# A nanobody against a DUF3782 protein

Our target is a DUF3782 domain-containing protein from Methanobrevibacter.

Target sequence: MKSKEEIGEKIELLNDKIAGLRAEEDELTNELKVILAGSELQSIMLTSTLVNSEAQNRDLLEKFEKRAVELNKRYEEASIDGNAELKNQTHAMIWTNDIRLDTIKWVLEEDYEEI

Starting nanobody, numbered sequentially like the target: QVQLVESGGGLVQPGGSLRLSCAASGSNFKYSTLGWYRQAPGKQRELVAHIMRYGAADYADSVKGRFTISRDNAKNTVYLQMNSLKPEDTAVYYCNEQRERFDFESLRFVVVYDSWGQGTQVTVSS

A model of the two together, with the target as the first chain:
């Protein structure tokens, strides 16, 4: 598992970036708005992992993996039904959950590949 | 050497069926998005179907209802079941394995692995 110092340094870097983007939030491109939202989510996720034990973080990983399976089923059902609005909403939820998954995996040192 | 090995191509009559398989090596297959692409002579390679790491599948409009992508993580294998084949489905079919990860420095999802098979010929003809 990453050390509390390593996690804390990442939180500080993210919060500095978030503050910079928020200072000009009304002028952000759509791409930068997405980056801001992802960075905010990641900072919240890291903060939670910092106060958790390794066992609590592994439980969190399992929770979000289960949610990923459920969301992927919903996405496929919406695609089959031709419900574009629900498909897009579910895709956004998958995007959010994948950031949580990748953040927790980084903390637990279970990244599948570093290349 | 070759990380993706396709099989199951061949010659088939219109209305027939084929099942393509693509076997990968390595322990990270379960984290991959797997895809089937095809390229007909003189055309650009196009997506046929893909299946996300947690199982969501998506299809090109031209194959919806006829083709089914599936994965077996225990065998490191992705499949394309192709039913009701048409002459327009004639192409070389390629397997793709891609992994993305959220990158903390760029704050974007980035591709960290992208691998292609050599292709398998599918010919639909009388």
């Amino acid at each position: 598992m990453k050390s509390k110092e390593e996690i804390g340094e990442k939180i500080e870097l993210l919060n500095d970036k978030i503050a910079g983007l928020r200072a000009e939030e009304d002028e952000l491109t759509n791409e930068l708005k997405v980056i801001l939202a992802g960075s905010e989510l990641q900072s919240i996720m890291l903060t939670s992992t910092l106060v958790n034990s390794e066992a609590q973080n592994r439980d969190l990983l399992e929770k979000f993996e289960k949610r990923a399976v459920e969301l992927n089923k919903r996405y496929e059902e919406a695609s089959i039904d031709g419900n574009a609005e629900l498909k897009n909403q579910t895709h956004a939820m998958i995007w959010t959950n994948d950031i949580r998954l990748d953040t927790i995996k980084w903390v637990l040192e279970e990244d599948y590949e570093e290349i | 050497q070759v990380q993706l090995v396709e099989s199951g191509g061949g010659l088939v009559q219109p209305g027939g069926s084929l099942r393509l398989s693509c076997a990968a090596s390595g322990s990270n297959f379960k984290y991959s998005t797997l895809g089937w692409y095809r390229q007909a002579p003189g055309k650009q390679r196009e997506l046929v179907a893909h299946i996300m790491r947690y199982g969501a599948a998506d299809y090109a409009d031209s194959v919806k209802g006829r083709f089914t992508i599936s994965r077996d993580n225990a065998k490191n294998t992705v499949y394309l079941q192709m039913n009701s084949l048409k002459p327009e489905d004639t192409a070389v079919y390629y397997c793709n394995e891609q992994r993305e990860r959220f990158d903390f420095e760029s704050l974007r999802f980035v591709v960290v692995y992208d691998s292609w098979g050599q292709g398998t010929q599918v010919t639909v003809s009388s």

Nothing here has been measured: every structure and every effect on binding is a model's prediction.

## Charged and aromatic contacts of CDR2 and CDR3

Our first trial puts asparagine in place of the binder's Arg53 and tyrosine in place of its Arg101. Arg53 forms salt bridges with the target's Asp98 and Asp102, though it lies near the like-charged Lys105. Arg101 pairs with the target's Asp111, rests on Tyr112 and hydrogen bonds to the backbone of Glu113. The predicted verdict is a badly impaired binder. No reliable pose emerges, perhaps because so much charge pairing goes at once. The parent, our best design so far, remains the starting one.

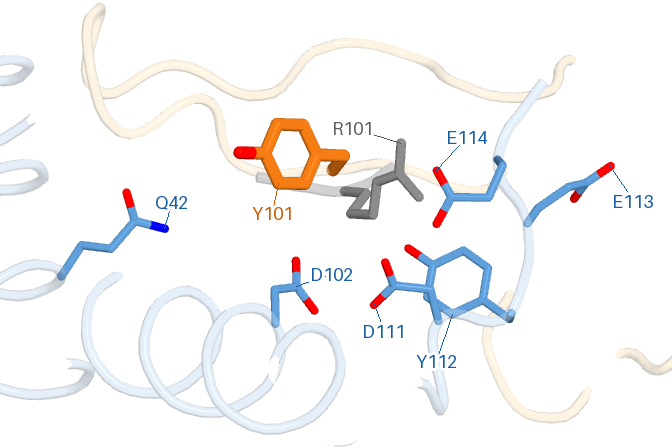
Tyrosine (orange) in place of Arg101 (gray), laid onto the parent's pose, with target residues in blue, including Asp111, Tyr112 and Glu113. These views use one predicted model apiece and draw its polar contacts as dashes; the text follows the consensus of the predictions, so the two can differ.

Next, in CDR3, we have valine in place of Glu100 and serine in place of Phe104. The glutamate's backbone bonds to the target's Tyr112, while the phenyl ring lies against Lys10, Gln42, Thr103 and Trp106. For predicted binding, the pair is very harmful, and we drop it. The complex cannot be modelled with confidence. Serine is probably too small and polar to replace that ring, though valine may share the blame.

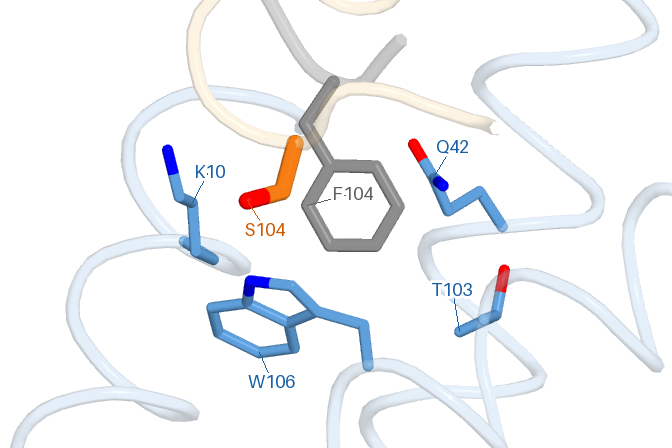
Serine in place of Phe104, laid onto the parent's pose beside the target's Lys10, Gln42, Thr103 and Trp106.

## CDR2 and the helix bearing Tyr75

Now take leucine in place of Met52 and glycine in place of Ala56. Methionine touches the target's Tyr75; alanine touches Asn72 and Tyr75, and its backbone bonds to Asn72. With these changes, binding is likely to be better, and this becomes the parent. Leucine reaches the target's Ile94 as well as Tyr75, and glycine keeps the backbone bond. The binder's His50 takes over from Asp58 in hydrogen bonding to Tyr75, and its Ala57 gains a backbone bond to Glu76. Removing a methyl group may let the loop settle against the helix while leucine fills a hydrophobic gap.

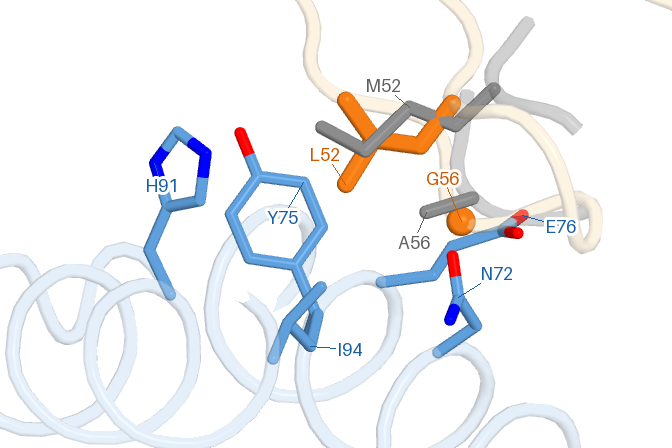
Leucine in place of Met52 and glycine in place of Ala56, with the target's Asn72, Tyr75, Glu76 and Ile94.

The following trial has leucine in place of Lys30, in CDR1, and methionine in place of Gly55. The lysine pairs with the target's Asp111; the glycine only grazes Asn72 and Glu76. The model's verdict is a severely impaired binder, so the parent stands. With no trustworthy pose, we can only suspect the lost charge, or a CDR2 turn that needs glycine's flexibility.

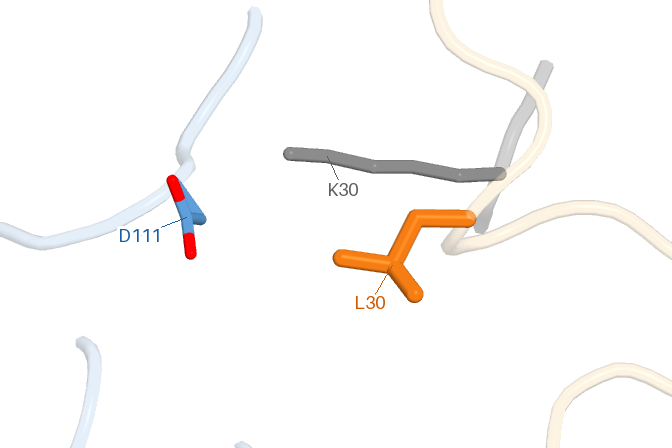
Leucine in place of Lys30, with the target's Asp111.

Consider isoleucine in place of Ala57 and glutamate in place of Asp58. Alanine sits on the target's Glu76 and bonds to it through the backbone. Aspartate nestles against Tyr75, hydrogen bonds to Ser79 and pairs with Lys87. These changes are predicted to do great harm, and neither is kept. Glutamate retains the salt bridge but bonds to Tyr75 instead of Ser79. Isoleucine still touches Glu76, without the backbone bond, and the His50–Tyr75 and Leu52–Ile94 links from binder to target disappear. Extra bulk seems to unseat the loop.

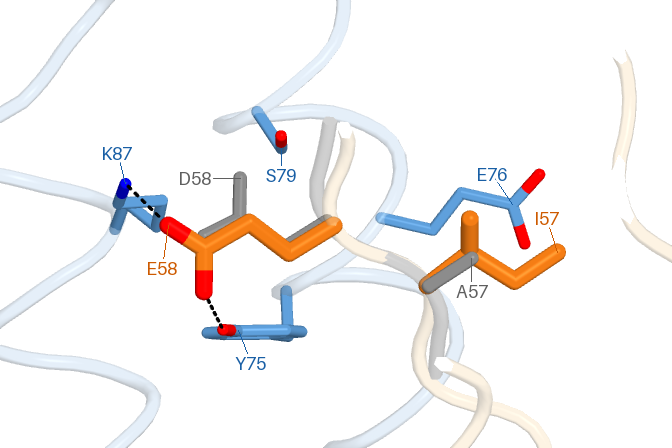
Isoleucine in place of Ala57 and glutamate in place of Asp58, with the target's Tyr75, Glu76, Ser79 and Lys87.

Then we try phenylalanine in place of that same Asp58, with tyrosine in place of Phe109, which leans on the target's Trp95 and Ile99. If we do this, binding is likely to be far poorer, so we keep the parent. No convincing pose is found. A phenyl ring can neither pair with Lys87 nor bond to Ser79, making position 58 the likelier cause.

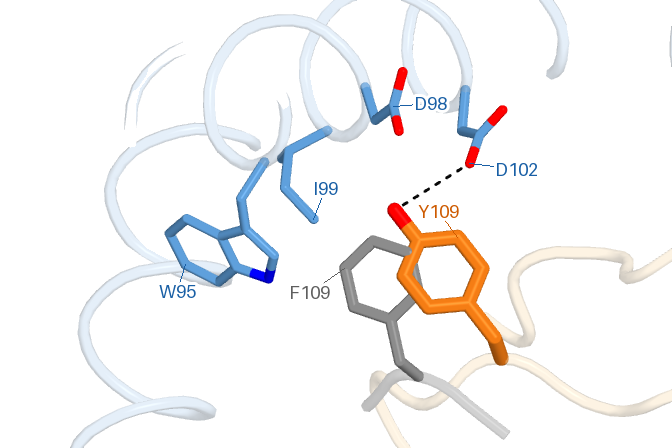
Tyrosine in place of Phe109, with the target's Trp95, Asp98, Ile99 and Asp102.

## CDR3 and its CDR1 neighbour

Here we have lysine in place of Phe102, which touches the target's Gln42, and leucine in place of Phe104, which in this parent touches Lys10 and Trp106. The computed verdict is an equivalent binder, and the parent stays. The pose shifts: lysine pairs with the target's Asp102 and makes a backbone bond to Glu113, while leucine meets Gln42 and Trp106 and makes a backbone bond to Lys10. Apparently a hydrophobic side chain at 104 need not be aromatic.

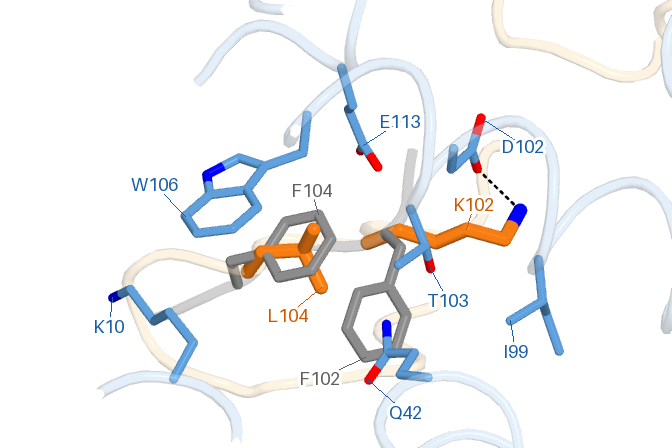
Lysine in place of Phe102 and leucine in place of Phe104, with target residues including Lys10, Gln42, Asp102 and Trp106.

Next come threonine in place of Tyr31 and aspartate in place of Arg101. The tyrosine touches and hydrogen bonds to the target's Asp111, and the arginine now lies against Glu114. For predicted binding, the pair is inconsequential and is not adopted. In a shifted pose, threonine just brushes the target's Glu113 and aspartate meets Val34, while the binder's Tyr59 and Lys64 pick up Ser79 and Ile80. These gains may offset the losses; a positive charge at 101 does not look essential.

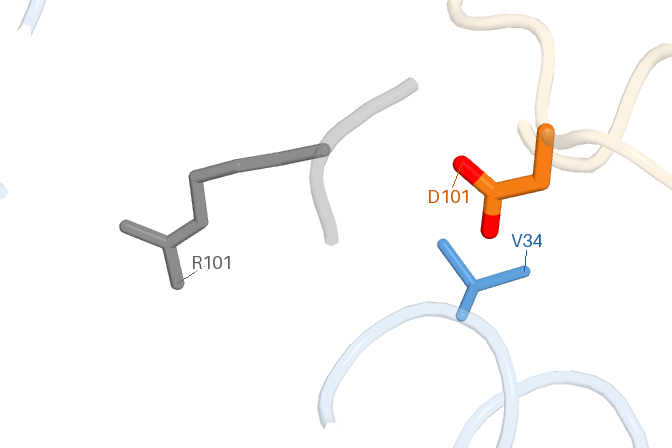
Aspartate in place of Arg101, with the parent laid onto the new pose beside the target's Val34.

Now we put alanine in place of Gly56, whose backbone bonds to the target's Asn72, and tyrosine in place of Leu107, which rests on Leu14 and Lys17. Binding is then likely to be much poorer, and both are discarded. The pose moves, and tyrosine lies among the target's Ile35, Gly38 and Ile99, hydrogen bonding to Ser39 and Gln42. Alanine keeps its bond to Asn72, but the binder's His50 and Leu52 lose Tyr75, and Leu52 also loses Ile94. The new CDR3 contacts seem not to repay a loosened CDR2.

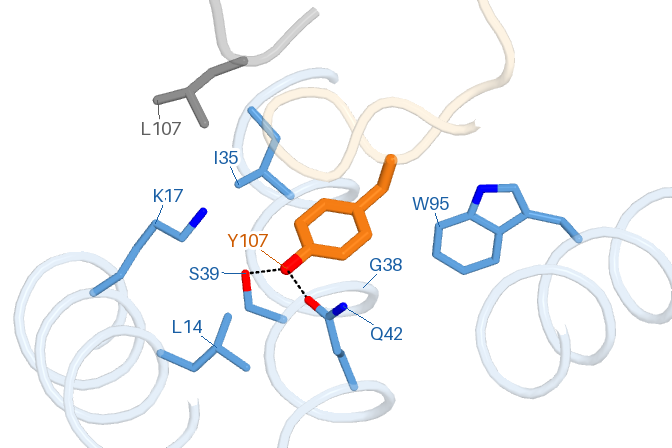
Tyrosine in place of Leu107, with the parent laid onto the new pose, among target residues including Lys17, Ile35, Ser39 and Gln42.

## The surfaces around Asn72 and Lys10

We stay at this position, with leucine in place of Gly56, and add tyrosine in place of Glu105, which pairs with the target's Lys10. The predicted verdict is a greatly impaired binder, leaving the parent as it is. There is no dependable pose. Leucine probably crowds the helix at Asn72, although the lost salt bridge could also matter.

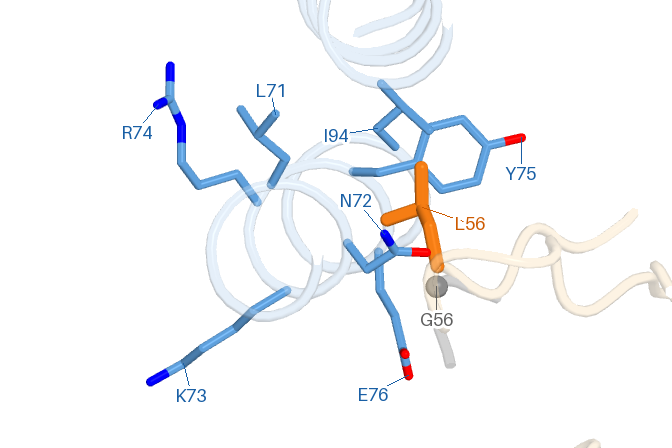
Leucine in place of Gly56, laid onto the parent's pose near the target's Asn72, Tyr75 and Glu76.

Another trial combines leucine in place of Gly56, beside the target's Asn72, with glutamate in place of Asp58, the partner of Ser79 and Lys87. For modelled binding this is very harmful, and we set it aside. Again the placement is uncertain. Both side chains grow where CDR2 appears to fit closely, and either could be responsible.

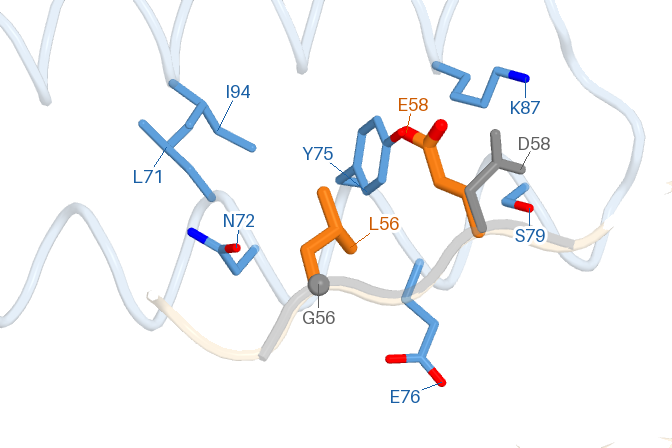
Leucine in place of Gly56 and glutamate in place of Asp58, laid onto the parent's pose, with the target's Asn72, Tyr75, Ser79 and Lys87.

What about tryptophan in place of both Leu52, on the target's Tyr75 and Ile94, and Phe104, on Lys10 and Trp106? With these changes, binding is likely to be poorer, so the parent holds. Trp52 adds the target's His91, and Trp104 adds Leu14, Gln42 and Leu46. But the binder's His50 and Ala57 lose their hydrogen bonds, and Asp58 no longer lies against Lys87, though it bonds to Tyr75. The large rings may buy their contacts by displacing CDR2.

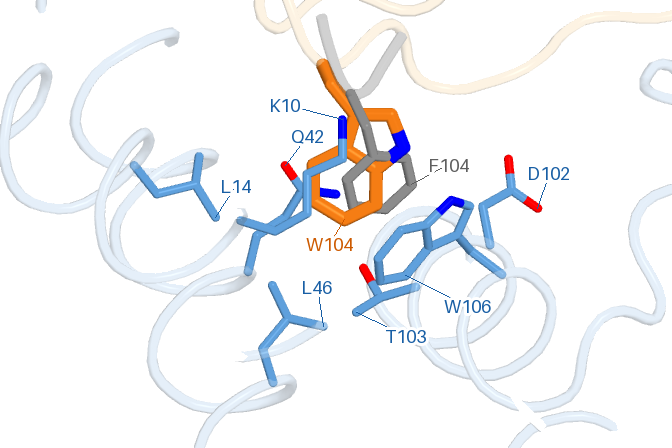
Tryptophan in place of Phe104, with the target's Lys10, Leu14, Gln42, Leu46 and Trp106.

## The return strand of CDR3

Further along the binder, we have serine in place of Arg108, which pairs with the target's Glu31, and leucine in place of Val112, which has no lasting contact. The predicted verdict is an improved binder, and it becomes the parent. Serine hydrogen bonds to the target's Lys17, and leucine reaches Ile115. The binder's Phe102 also gains Leu14, and its Leu107 gains Leu13. Added hydrophobic contact plausibly outweighs the lost salt bridge, but we cannot credit either change alone.

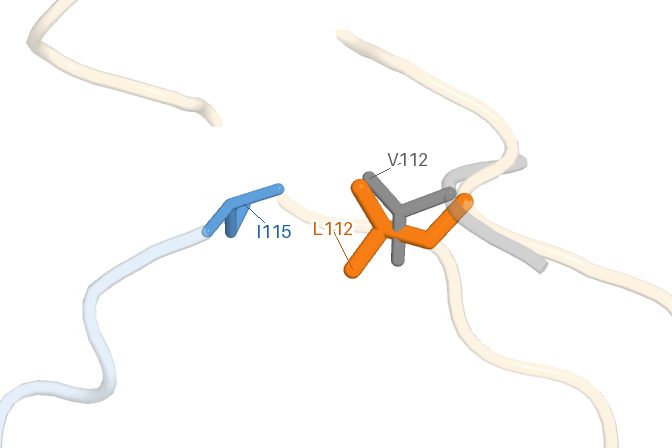
Leucine in place of Val112, with the parent laid onto the new pose beside the target's Ile115.

## CDR1 and the turn of CDR2

We turn to isoleucine in place of Lys30, still paired with the target's Asp111, and threonine in place of Tyr54. That tyrosine covers the target's Ala68, Asn72 and Leu101 and hydrogen bonds to Lys105. The pair is predicted to be very harmful and is not kept. No clear pose results. Threonine is probably too short to cover this patch, and a hydrophobic residue may again be unwelcome at 30.

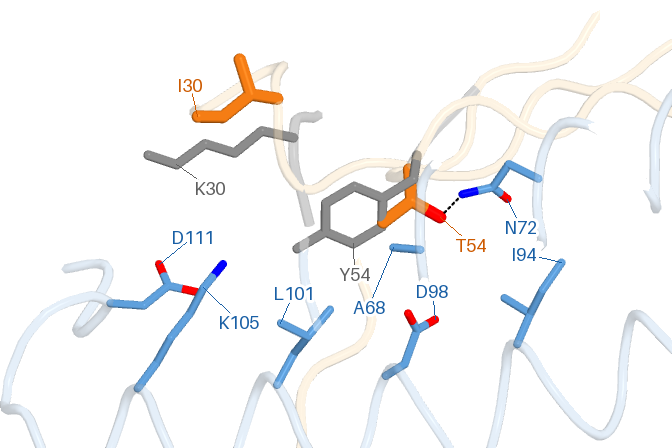
Isoleucine in place of Lys30 and threonine in place of Tyr54, with the target's Ala68, Asn72, Leu101, Lys105 and Asp111.

Now take arginine in place of Lys30 and alanine in place of Arg53, which pair with the target's Asp111 and with its Asp98 and Asp102, respectively. If these are made, binding is likely to be comparable, and the parent remains. Arg30 has no stable contact and Ala53 scarcely reaches the target's Asn72, while the binder's Tyr54 spreads onto Glu65 and Val69. So these salt bridges appear dispensable, and their loss is at best a partial explanation of our earlier results.

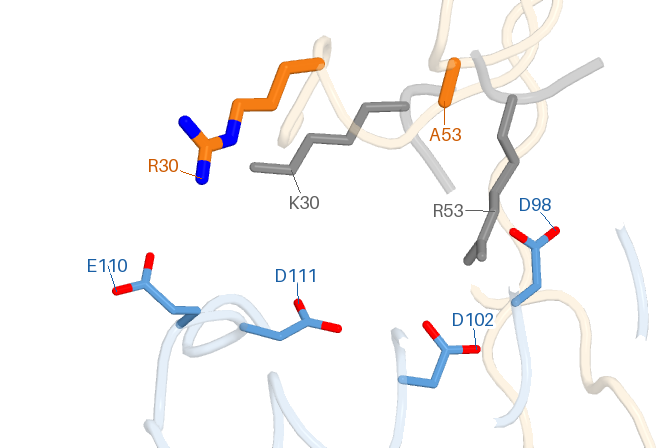
Arginine in place of Lys30 and alanine in place of Arg53, with the target's Asp98, Asp102 and Asp111.

Next is tryptophan in place of Tyr54, on the target's Ala68, Asn72, Leu101 and Lys105, with tyrosine in place of Phe109, now on Ile35, Gly38 and Ile99. The model's verdict is an equivalent binder, which we do not adopt. Tryptophan loses the bond to Lys105 but extends to Glu65 and Val69. Tyr109 moves to the target's Trp95, and the binder's Phe102 takes over Ile35 and Gly38. The rings seem to trade contacts evenly, which strengthens our suspicion of phenylalanine at 58 in the earlier pairing.

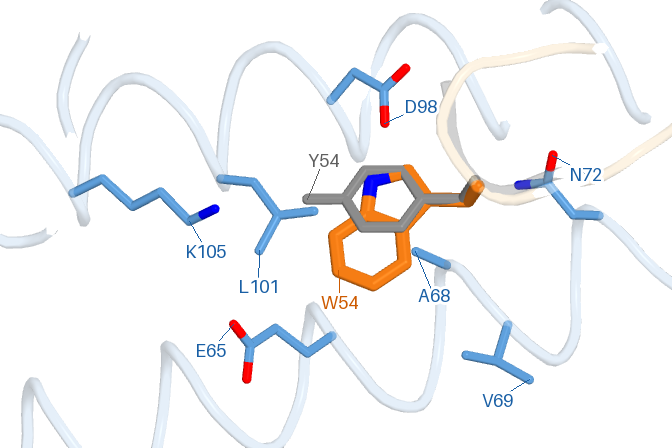
Tryptophan in place of Tyr54, with the target's Glu65, Ala68, Val69, Asn72 and Leu101.

Then we have serine in place of Gly55, which skims the target's Asn72 and Glu76, and tyrosine in place of Gly56, backbone-bonded to Asn72. For predicted binding, the changes are highly harmful, and the parent stands. The model cannot settle on a pose. As before, this turn seems to have little room for side chains.

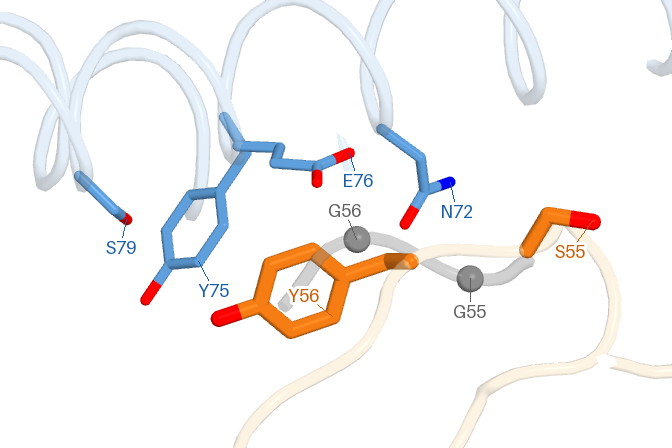
Serine in place of Gly55 and tyrosine in place of Gly56, with the target's Asn72, Tyr75, Glu76 and Ser79.

## What the target wants

The best design carries leucine in place of Met52, glycine in place of Ala56, serine in place of Arg108 and leucine in place of Val112. It is predicted to bind far better than the start, with moderate confidence in the interface.

Final sequence: QVQLVESGGGLVQPGGSLRLSCAASGSNFKYSTLGWYRQAPGKQRELVAHILRYGGADYADSVKGRFTISRDNAKNTVYLQMNSLKPEDTAVYYCNEQRERFDFESLSFVVLYDSWGQGTQVTVSS

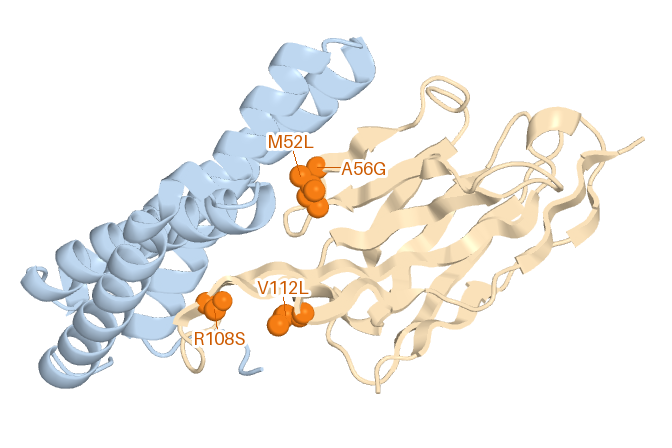
The final complex, with the target in pale blue, the binder in pale orange and the changed side chains as orange spheres.

The predictions favor a compact CDR2 against the target's helix from Asn72 to Lys87. On the binder, that means glycines at 55 and 56, alanine at 57, and a short aspartate at 58 for Ser79 and Lys87. Leu52 covers the target's Tyr75 and Ile94, His50 bonds to Tyr75, and an aromatic ring at 54 spans Ala68, Asn72 and Leu101.

In CDR3, they favor a hydrophobic side chain at 104, phenylalanine or leucine, against the target's Trp106, and a ring at 109. Leucines at 107 and 112 reach the target's Leu13 and Ile115, with serine at 108 bonding to Lys17. Lysine or arginine looks safer at 30 than a hydrophobic residue, while the arginines at 53 and 101 appear replaceable in some combinations.

Since every trial pairs changes, these assignments remain inferences. Above all, the predictions argue against added bulk at 55 through 58, small polar residues at 54 or 104, and larger rings that gain contacts while disturbing CDR2's hold on Tyr75.